Target, the bacterial ribonuclease VapC: MPLFDTDVLIDILRGKAGAKEAVLKYSGMENLISVITYGEILFGMREHEDEKTLMFLNAFKTVGVEKETAEIALDIKRRSKGHSLELYDCLIAAIAIKRNIPLITRNKKHYPDKRVRVITPEY

Starting antibody Fv, with heavy (H:) and light (L:) chains each numbered sequentially and unprefixed residues belonging to the target: VH: EVQLVESGGGLVQPGGSLRLSCAASGFTIDDDGMSWVRQAPGKGLEWVATIDDDDGSTYYLDSVKGRFTISRDSSKNTLYLQMNSLRAEDTAVYYCAPEHNGRLKYWGQGTLVTVSS VL: DIQMTQSPSSLSASVGDRVTITCKASQNINDFLAWYQQKPGKAPKTLIYLARFSETGVPSRFSGSGSGTDFTLTISSLQPEDFATYFCLQAYSYPMTFGQGTKVEIK

Predicted complex (target, then binder):
């Protein structure tokens, strides 16, 4: 039951060579995205892309951010000694930690907290 | 295309030192965590040490901590294991391997270390 | 530390047999389990990673299953070249730990 990061889904939507096969290789019975990823993709899509993008996103289960998730995200930021981590990356990491699930991303350097189990697709 | 070549093994007396090298080609050793794994003759596999790809943190098997030092030289694409205060129980074939997506993906041929009087 | 208990320690089988090898982790490792094949005098070779994915070039008769603590390697129809020792590895946390191995021998 993996959590997919925004970067790999954008690569699929942009048609980057080999991305779809390499990323979806790690699919499980349920494939998760955060509401943050959902929002980032929606805000980045152009109007003529709406139907295709929404159909793609609706193949994933969107998971929300709770108060506890934000508290875990603060802990991640504090543990990451001098890394300039963005709030959204800390929240995505917190979801993966709380649910004890791997994060599928090519942005391994955005997730220095070793409690986040990162799988890096090759494409 | 990917190759890992371990070297620097040999016969050494207890208390002695050796430095093992692992020359990599076909990938960059900075892109993955790099590990040493050993196998005593006729025995199973035992993880020895890892150097992390993100911050260069090092991790060691308890029985070698303080005696062994893992390091890398990015300009030579080479991993090292400095082994000091060697003991008979360190006798093994030593392999290097990159860690990627939950496994030690490629393995070298190994280099034999024999610690004996 | 996470201990990996591998069963059986050895088995004898004939060409064409279905062979099943198990590893049990002392705590939850999600799917961070790999299977290796080792022939005498050779380095281990990756067969399966993340419990169920085949490494490049691995024959389809090798499959992996399981998650959490209980994992299985299956060889659906044993071939002469499959007589070897098999190891599992957890790569979930340091120290990484191997199972003690399963020697598969010709009957």
């Amino acid at each position: 039951m993996p959590l997919f990061d925004t970067d790999v889904l954008i690569d699929i939507l942009r048609g980057k060579a080999g991305a779809k096969e390499a990323v979806l290789k790690y699919s499980g019975m349920e494939n998760l995205i955060s509401v943050i990823t959902y929002g980032e993709i929606l805000f980045g899509m152009r109007e003529h892309e709406d139907e295709k993008t929404l159909m793609f996103l609706n193949a994933f289960k969107t998971v929300g951010v709770e108060k506890e998730t934000a508290e875990i995200a603060l802990d991640i930021k504090r543990r990451s000694k001098g890394h300039s981590l963005e709030l959204y990356d800390c929240l995505i990491a917190a979801i993966a930690i709380k649910r004890n699930i791997p994060l599928i991303t090519r942005n391994k350097k955005h997730y220095p907290d070793k409690r986040v189990r990162v799988i890096t697709p090759e494409y | 295309e990917v190759q890992l070549v371990e070297s620097g093994g040999g016969l050494v007396q207890p208390g002695g030192s050796l430095r093992l090298s692992c020359a990599a080609s076909g990938f960059t050793i900075d892109d993955d965590g790099m590990s040493w794994v050993r196998q005593a003759p006729g025995k199973g596999l035992e993880w020895v040490a890892t150097i992390d790809d993100d911050d260069g943190s090092t991790y060691y098997l308890d029985s070698v901590k303080g005696r062994f030092t893992i390091s890398r030289d990015s300009s030579k694409n080479t991993l090292y294991l400095q082994m000091n205060s060697l003991r008979a129980e360190d006798t093994a074939v030593y392999y290097c391997a990159p860690e990627h997506n939950g496994r030690l993906k490629y393995w070298g041929q190994g280099t034999l270390v024999t610690v004996s009087s | 530390d996470i201990q990996m208990t591998q069963s059986p320690s050895s088995l004898s089988a004939s060409v064409g047999d279905r062979v099943t090898i198990t590893c049990k982790a002392s705590q939850n490792i999600n799917d961070f389990l790999a299977w290796y094949q080792q022939k005498p005098g050779k380095a281990p070779k990756t067969l399966i990673y993340l419990a169920r994915f085949s490494e490049t070039g691995v024959p389809s008769r090798f499959s992996g299953s399981g998650s959490g603590t209980d994992f299985t390697l299956t060889i659906s129809s044993l071939q002469p070249e499959d007589f070897a020792t098999y190891f599992c590895l957890q790569a979930y946390s340091y120290p990484m730990t191997f199972g003690q191995g399963t020697k598969v021998e010709i009957k």

All structures and binding effects described here are computed, and none has been measured.

## Step 1: H:Asn101Ser

H:Asn101, in CDR-H3, hydrogen bonds to Tyr26 and the backbone of Thr120, and rests against Ile119. Swapping in serine is predicted to make the antibody a much weaker binder of the target.

The variant has no reliable pose from which to read contacts. Serine is still polar, but it is shorter and probably cannot span the partners that the asparagine amide reaches. The starting design remains the baseline.

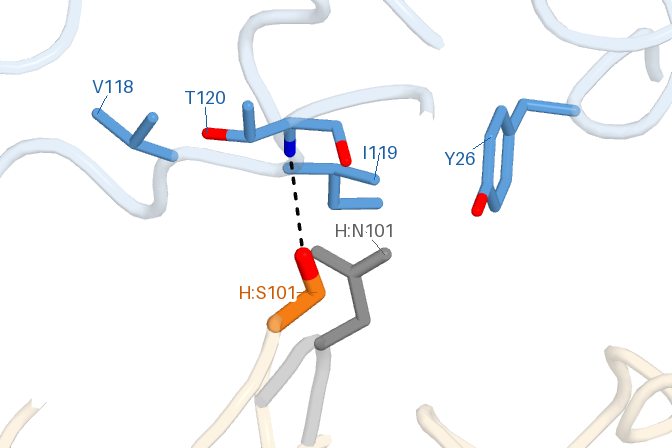
H:Asn101Ser beside Tyr26, Ile119 and Thr120, with the old side chain in gray, the new one in orange and target residues in blue. Dashes in these pictures mark polar contacts in a single prediction; the text goes by what most predictions agree on, which may be fewer bonds.

## Step 2: H:Asn101Phe

The same asparagine, with its links to Tyr26, Ile119 and Thr120, now becomes a large aromatic residue. With H:Asn101Phe, the predicted association with the target deteriorates sharply.

Again the complex cannot be placed with confidence. A phenyl ring could in principle pack against Ile119, but it cannot replace the amide's hydrogen bonds and may crowd the target backbone. Together with serine, this suggests that both size and polarity matter here. Asparagine stays.

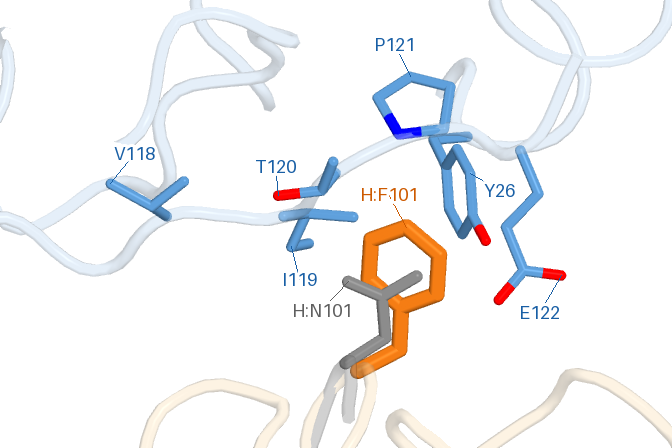
H:Asn101Phe overlaid on the earlier pose, near Tyr26 and the stretch from Val118 to Glu122.

## Step 3: H:Asp53Ser/L:Phe32Lys/L:Arg52Asp

H:Asp53 in CDR-H2 forms a salt bridge with Lys108, L:Phe32 in CDR-L1 lies against Arg117, and L:Arg52 in CDR-L2 hydrogen bonds to the backbone of Ser27. The computed effect of replacing all three is strongly unfavorable for binding.

No dependable pose emerges. Serine gives up the charge that pairs with Lys108, lysine brings a positive charge toward Arg117, and aspartate lacks arginine's reach and hydrogen bond donors. Any of these could contribute, and the step cannot separate them. The baseline is unchanged.

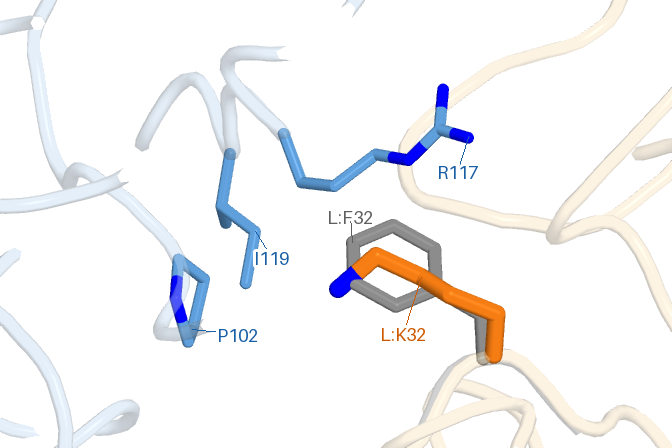
L:Phe32Lys overlaid on the earlier pose, with Pro102, Arg117 and Ile119.

## Step 4: L:Asn30Ala

L:Asn30, in CDR-L1, hydrogen bonds to both the side chain and the backbone of the target's Asn100. With alanine in place, predicted binding is about the same as for the baseline.

Alanine makes no lasting contact with the target, so the lost hydrogen bonds seem to be worth little, perhaps because water satisfies these groups just as well. The edit is not carried forward.

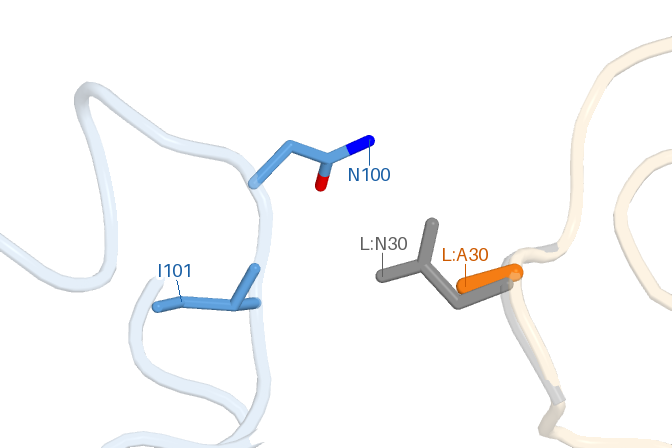
L:Asn30Ala next to the target's Asn100 and Ile101.

## Step 5: L:Leu50Pro

L:Leu50, in CDR-L2, nestles against Tyr26 and Ile119. In this model, L:Leu50Pro appears to leave the antibody far worse at binding the target.

The binding geometry becomes uncertain. Leucine is a natural partner for an aromatic ring and an aliphatic side chain, whereas proline reaches less far and constrains the backbone. Lost packing, a distorted loop or both may be responsible. Leucine is retained.

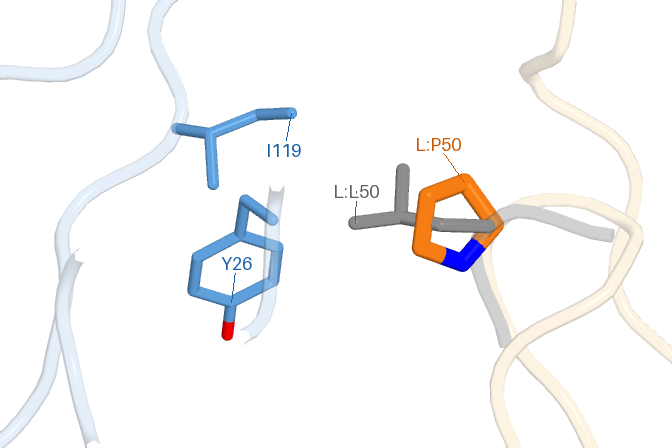
L:Leu50Pro overlaid on the earlier pose, facing Tyr26 and Ile119.

## Step 6: H:Lys105Phe/L:Phe32Leu/L:Tyr49Asp

H:Lys105 in CDR-H3 pairs with Glu122, L:Phe32 contacts Arg117, and the framework residue L:Tyr49 hydrogen bonds to Lys25. Swapping in this set is expected to give a much weaker binder.

There is no trustworthy pose to inspect. The edits remove a salt bridge partner and two aromatic rings, and although aspartate could complement Lys25, it may be too short to reach from this position. The loss cannot be assigned to one edit, and none is kept.

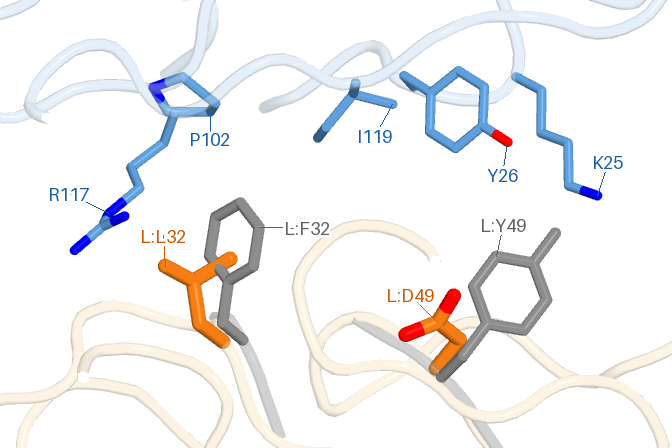
L:Tyr49Asp and L:Phe32Leu overlaid on the earlier pose, with Lys25, Tyr26, Pro102, Arg117 and Ile119.

## Step 7: H:Asp54Ile

H:Asp54 sits in a run of aspartates in CDR-H2 and only grazes His83, Pro112 and Lys114. With H:Asp54Ile, the modelled association with the target improves greatly.

Isoleucine packs against Lys108, Lys109 and Pro112. Its neighbors engage too: H:Asp31 gains a backbone hydrogen bond to Lys108, H:Asp32 forms a salt bridge with that lysine, and H:Asp52 packs against Lys114. Although the patch is positively charged, the proline ring and the hydrocarbon stems of the lysines offer a nonpolar surface, which probably suits isoleucine better than an unpaired carboxylate. This design becomes the baseline.

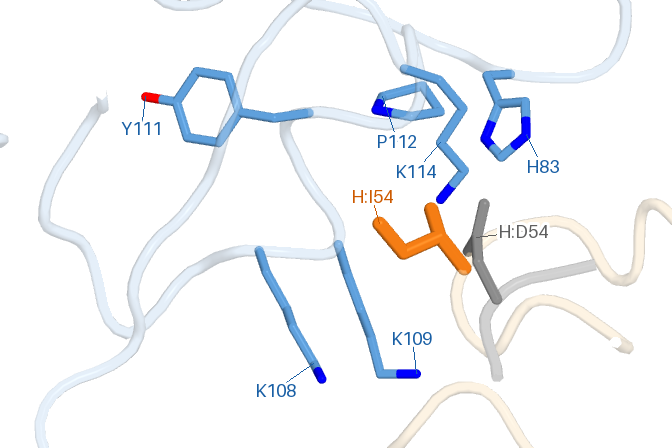
H:Asp54Ile among His83, Lys108, Lys109, Pro112 and Lys114.

## Step 8: H:Ile54Ser

H:Ile54, packed against Lys108, Lys109 and Pro112, is exchanged for a small polar residue. The predicted effect is unfavorable for binding.

Serine keeps only the contact with Pro112, and the links from H:Asp31 and H:Asp32 to Lys108 disappear. Since serine is also uncharged, removing aspartate's charge is unlikely to explain all of isoleucine's benefit, and nonpolar bulk seems to matter. Isoleucine stays.

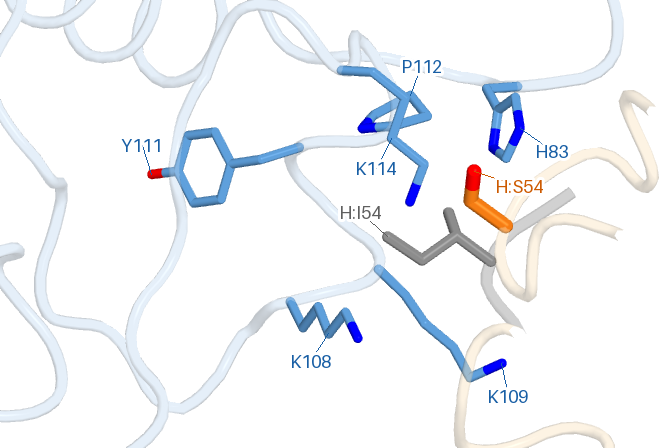
H:Ile54Ser with Lys108, Lys109, Pro112 and Lys114.

## Step 9: H:Ile54Asp/H:Asn101Asp/L:Tyr92Phe

In the baseline, H:Ile54 covers Lys108, Lys109 and Pro112, while H:Asn101 touches Ile119 and Thr120 and hydrogen bonds to the latter's backbone. L:Tyr92, in CDR-L3, lies against Arg117 and makes a backbone hydrogen bond with it. With these three edits in place, computed binding is far weaker than for the baseline.

The variant yields no convincing pose. Restoring H:Asp54 undoes step 7 and probably accounts for part of the loss. H:Asp101 keeps asparagine's shape but trades its hydrogen bond donor for a charge, while L:Phe92 loses only a hydroxyl. Neither of those edits is tested alone, and the baseline stands.

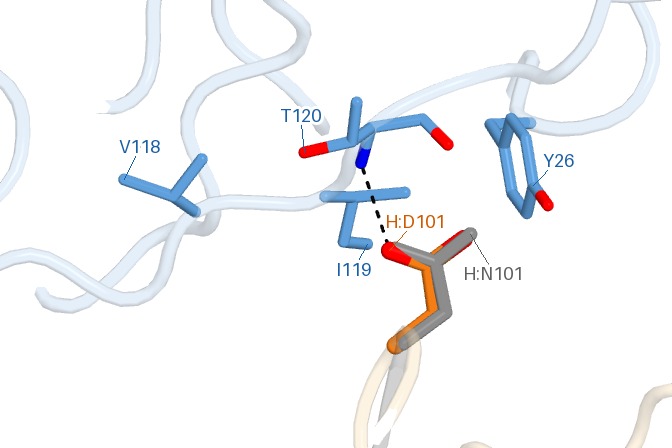
H:Asn101Asp beside Tyr26, Val118, Ile119 and Thr120.

## Step 10: L:Asn30Thr

L:Asn30 now hydrogen bonds to the backbone of the target's Asn100. In this model, L:Asn30Thr appears to leave the antibody better at binding the target.

Threonine only brushes Asn100 and Arg117, so the contacts do not explain the gain. As with alanine, the hydrogen bond looks dispensable. The edit joins H:Ile54 in the baseline.

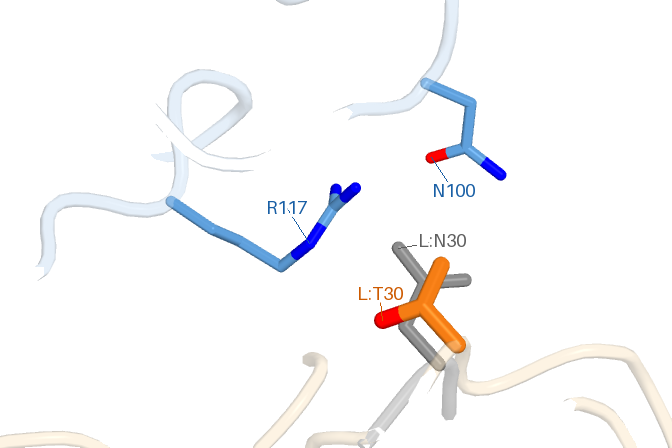
L:Asn30Thr near the target's Asn100 and Arg117.

## Step 11: L:Tyr92Gln

In this baseline, L:Tyr92 hydrogen bonds to Asn100 and packs against Arg117. Swapping in glutamine is predicted to produce a weaker binder.

Glutamine loses the Asn100 bond and makes only glancing contact with Arg117. An aromatic ring gives arginine a broad, flat surface to lie on, which a flexible amide side chain probably cannot match. Tyrosine is retained.

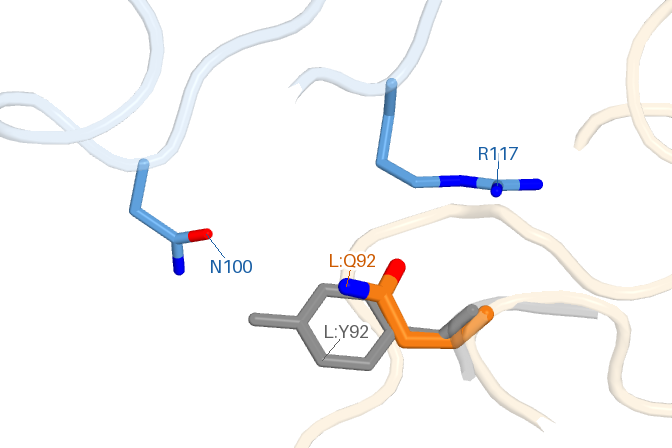
L:Tyr92Gln with Asn100 and Arg117.

## Step 12: H:Ser57Asp/L:Thr30Asn/L:Phe32Trp

H:Ser57, in CDR-H2, has no persistent target contact. L:Thr30 skims Asn100 and Arg117, and L:Phe32 packs against Pro102, Arg117 and Ile119. With these three edits, the predicted association with the target improves.

H:Asp57 forms a salt bridge with Lys114, L:Asn30 again hydrogen bonds to Asn100, and L:Trp32 covers Arg117 and Ile119. CDR-H2 also gathers around Lys114, which gains a salt bridge from H:Asp55, a hydrogen bond from H:Tyr59 and packing from H:Ile54. In exchange, H:Asp52 loses its packing on Lys114, and H:Asp31 and H:Asp32 release Lys108.

The added negative charge and the larger ring are both plausible contributors, especially as the edit at L:30 reverses an earlier gain, but neither is isolated. All three edits pass into the baseline.

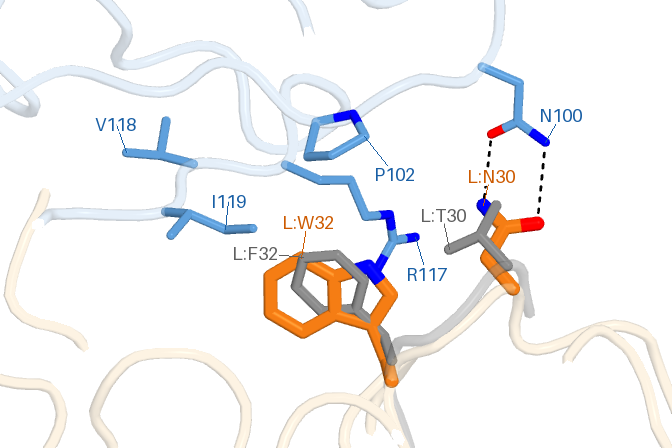
L:Phe32Trp and L:Thr30Asn with Asn100, Pro102, Arg117 and Ile119.

## Step 13: L:Asp31Gln

L:Asp31 lies between two contacting residues of CDR-L1 but has no stable hold on the target itself. The computed effect of L:Asp31Gln is roughly neutral for binding.

The longer glutamine just reaches Pro102 and Ile119, and H:Asn101 picks up packing against Thr120. These additions are apparently too marginal to matter, and aspartate stays.

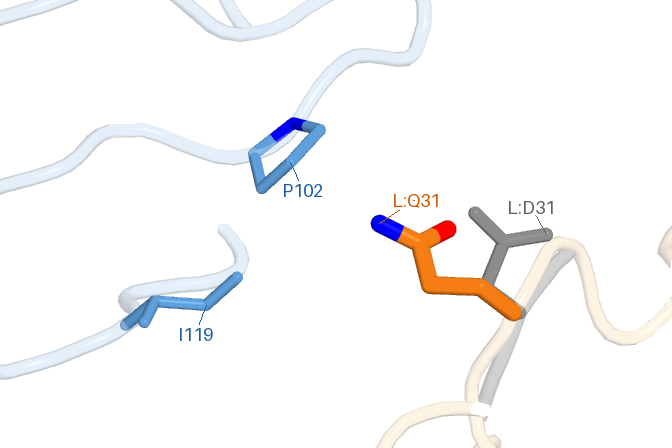
L:Asp31Gln near Pro102 and Ile119.

## Step 14: L:Tyr94Phe

L:Tyr94, in CDR-L3, makes no sustained contact with the target. With phenylalanine in place, predicted binding is about level with the baseline.

Phenylalanine does not engage the target either, so the hydroxyl seems to have no role at the interface. H:His100 gains packing against Thr120 without evident benefit. The edit is not adopted.

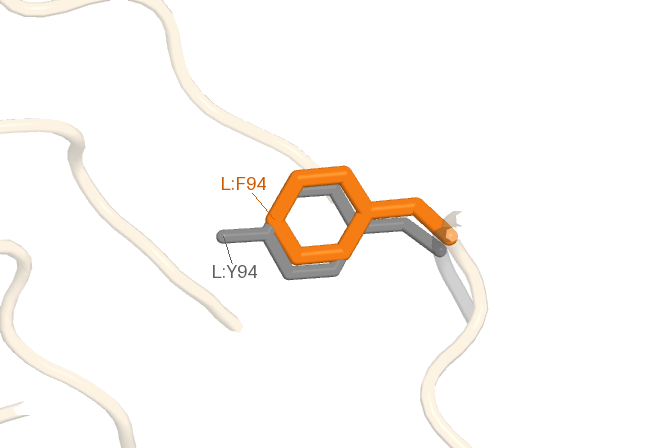
L:Tyr94Phe, with no target residue close enough to be shown.

## Step 15: H:Ile54Trp

H:Ile54 now packs against Lys108, Pro112 and Lys114. In this model, H:Ile54Trp appears to leave the antibody much worse at binding the target.

Tryptophan keeps those partners, adds Lys109 and Tyr111, and hydrogen bonds to the backbone of Lys108, so the contacts alone do not account for the loss. Its bulk may strain the loop or disturb the neighboring salt bridges. Of the four residues seen here, the mid-sized nonpolar one fares best, and isoleucine stays.

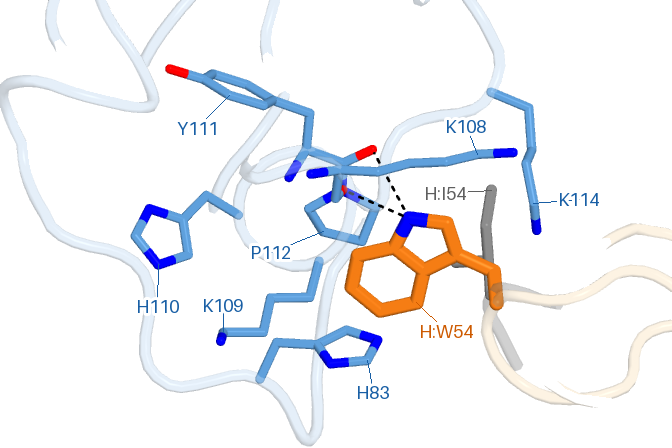
H:Ile54Trp among Lys108, Lys109, Tyr111, Pro112 and Lys114.

## The resulting design

The best design is the baseline from step 12: VH: EVQLVESGGGLVQPGGSLRLSCAASGFTIDDDGMSWVRQAPGKGLEWVATIDDIDGDTYYLDSVKGRFTISRDSSKNTLYLQMNSLRAEDTAVYYCAPEHNGRLKYWGQGTLVTVSS VL: DIQMTQSPSSLSASVGDRVTITCKASQNINDWLAWYQQKPGKAPKTLIYLARFSETGVPSRFSGSGSGTDFTLTISSLQPEDFATYFCLQAYSYPMTFGQGTKVEIK

It differs from the start by H:Asp54Ile/H:Ser57Asp/L:Phe32Trp, with L:30 back at asparagine. It has a confidently modelled interface and is predicted to bind far better than the starting antibody.

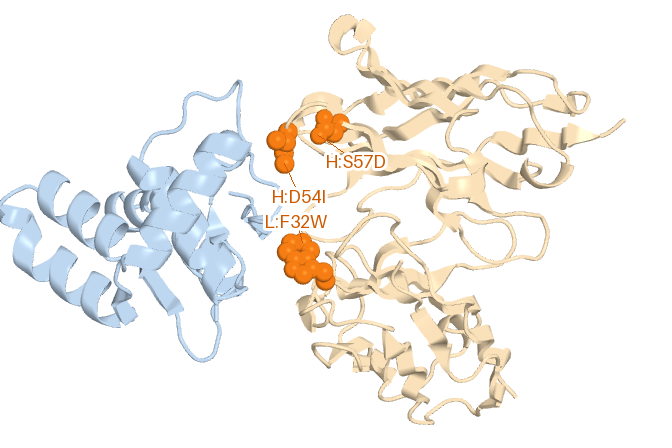
The final complex, with the target in pale blue, the antibody in pale orange and the side chains changed from the start as orange spheres.

## What VapC wants from a binder

At the patch formed by Lys108, Pro112 and Lys114, the predictions favor a mid-sized nonpolar side chain surrounded by acidic ones. H:Ile54 supplies the packing and gives the largest modelled gain from a single edit. H:Asp53 pairs with Lys108, while H:Asp52, H:Asp55, H:Asp57 and H:Tyr59 address Lys114, though their individual worth is untested.

Around Tyr26, Ile119 and Thr120, the predictions favor keeping the amide of H:Asn101 and the aliphatic L:Leu50. L:Tyr49 and L:Phe53 add aromatic contacts with Lys25 and Tyr26, and H:His100 and H:Lys105 provide polar and positive partners for Glu122. Arg117 appears to prefer aromatic rings, with direct evidence for L:Tyr92 and support only from combined edits for L:Trp32.

L:30, L:31 and L:94 look tolerant of the edits tried, and L:Thr30 is worth testing in the final design. The predictions argue against aspartate, serine or tryptophan at H:54, serine or phenylalanine at H:101, proline at L:50, glutamine at L:92, and stripping several established charged or aromatic contacts at once.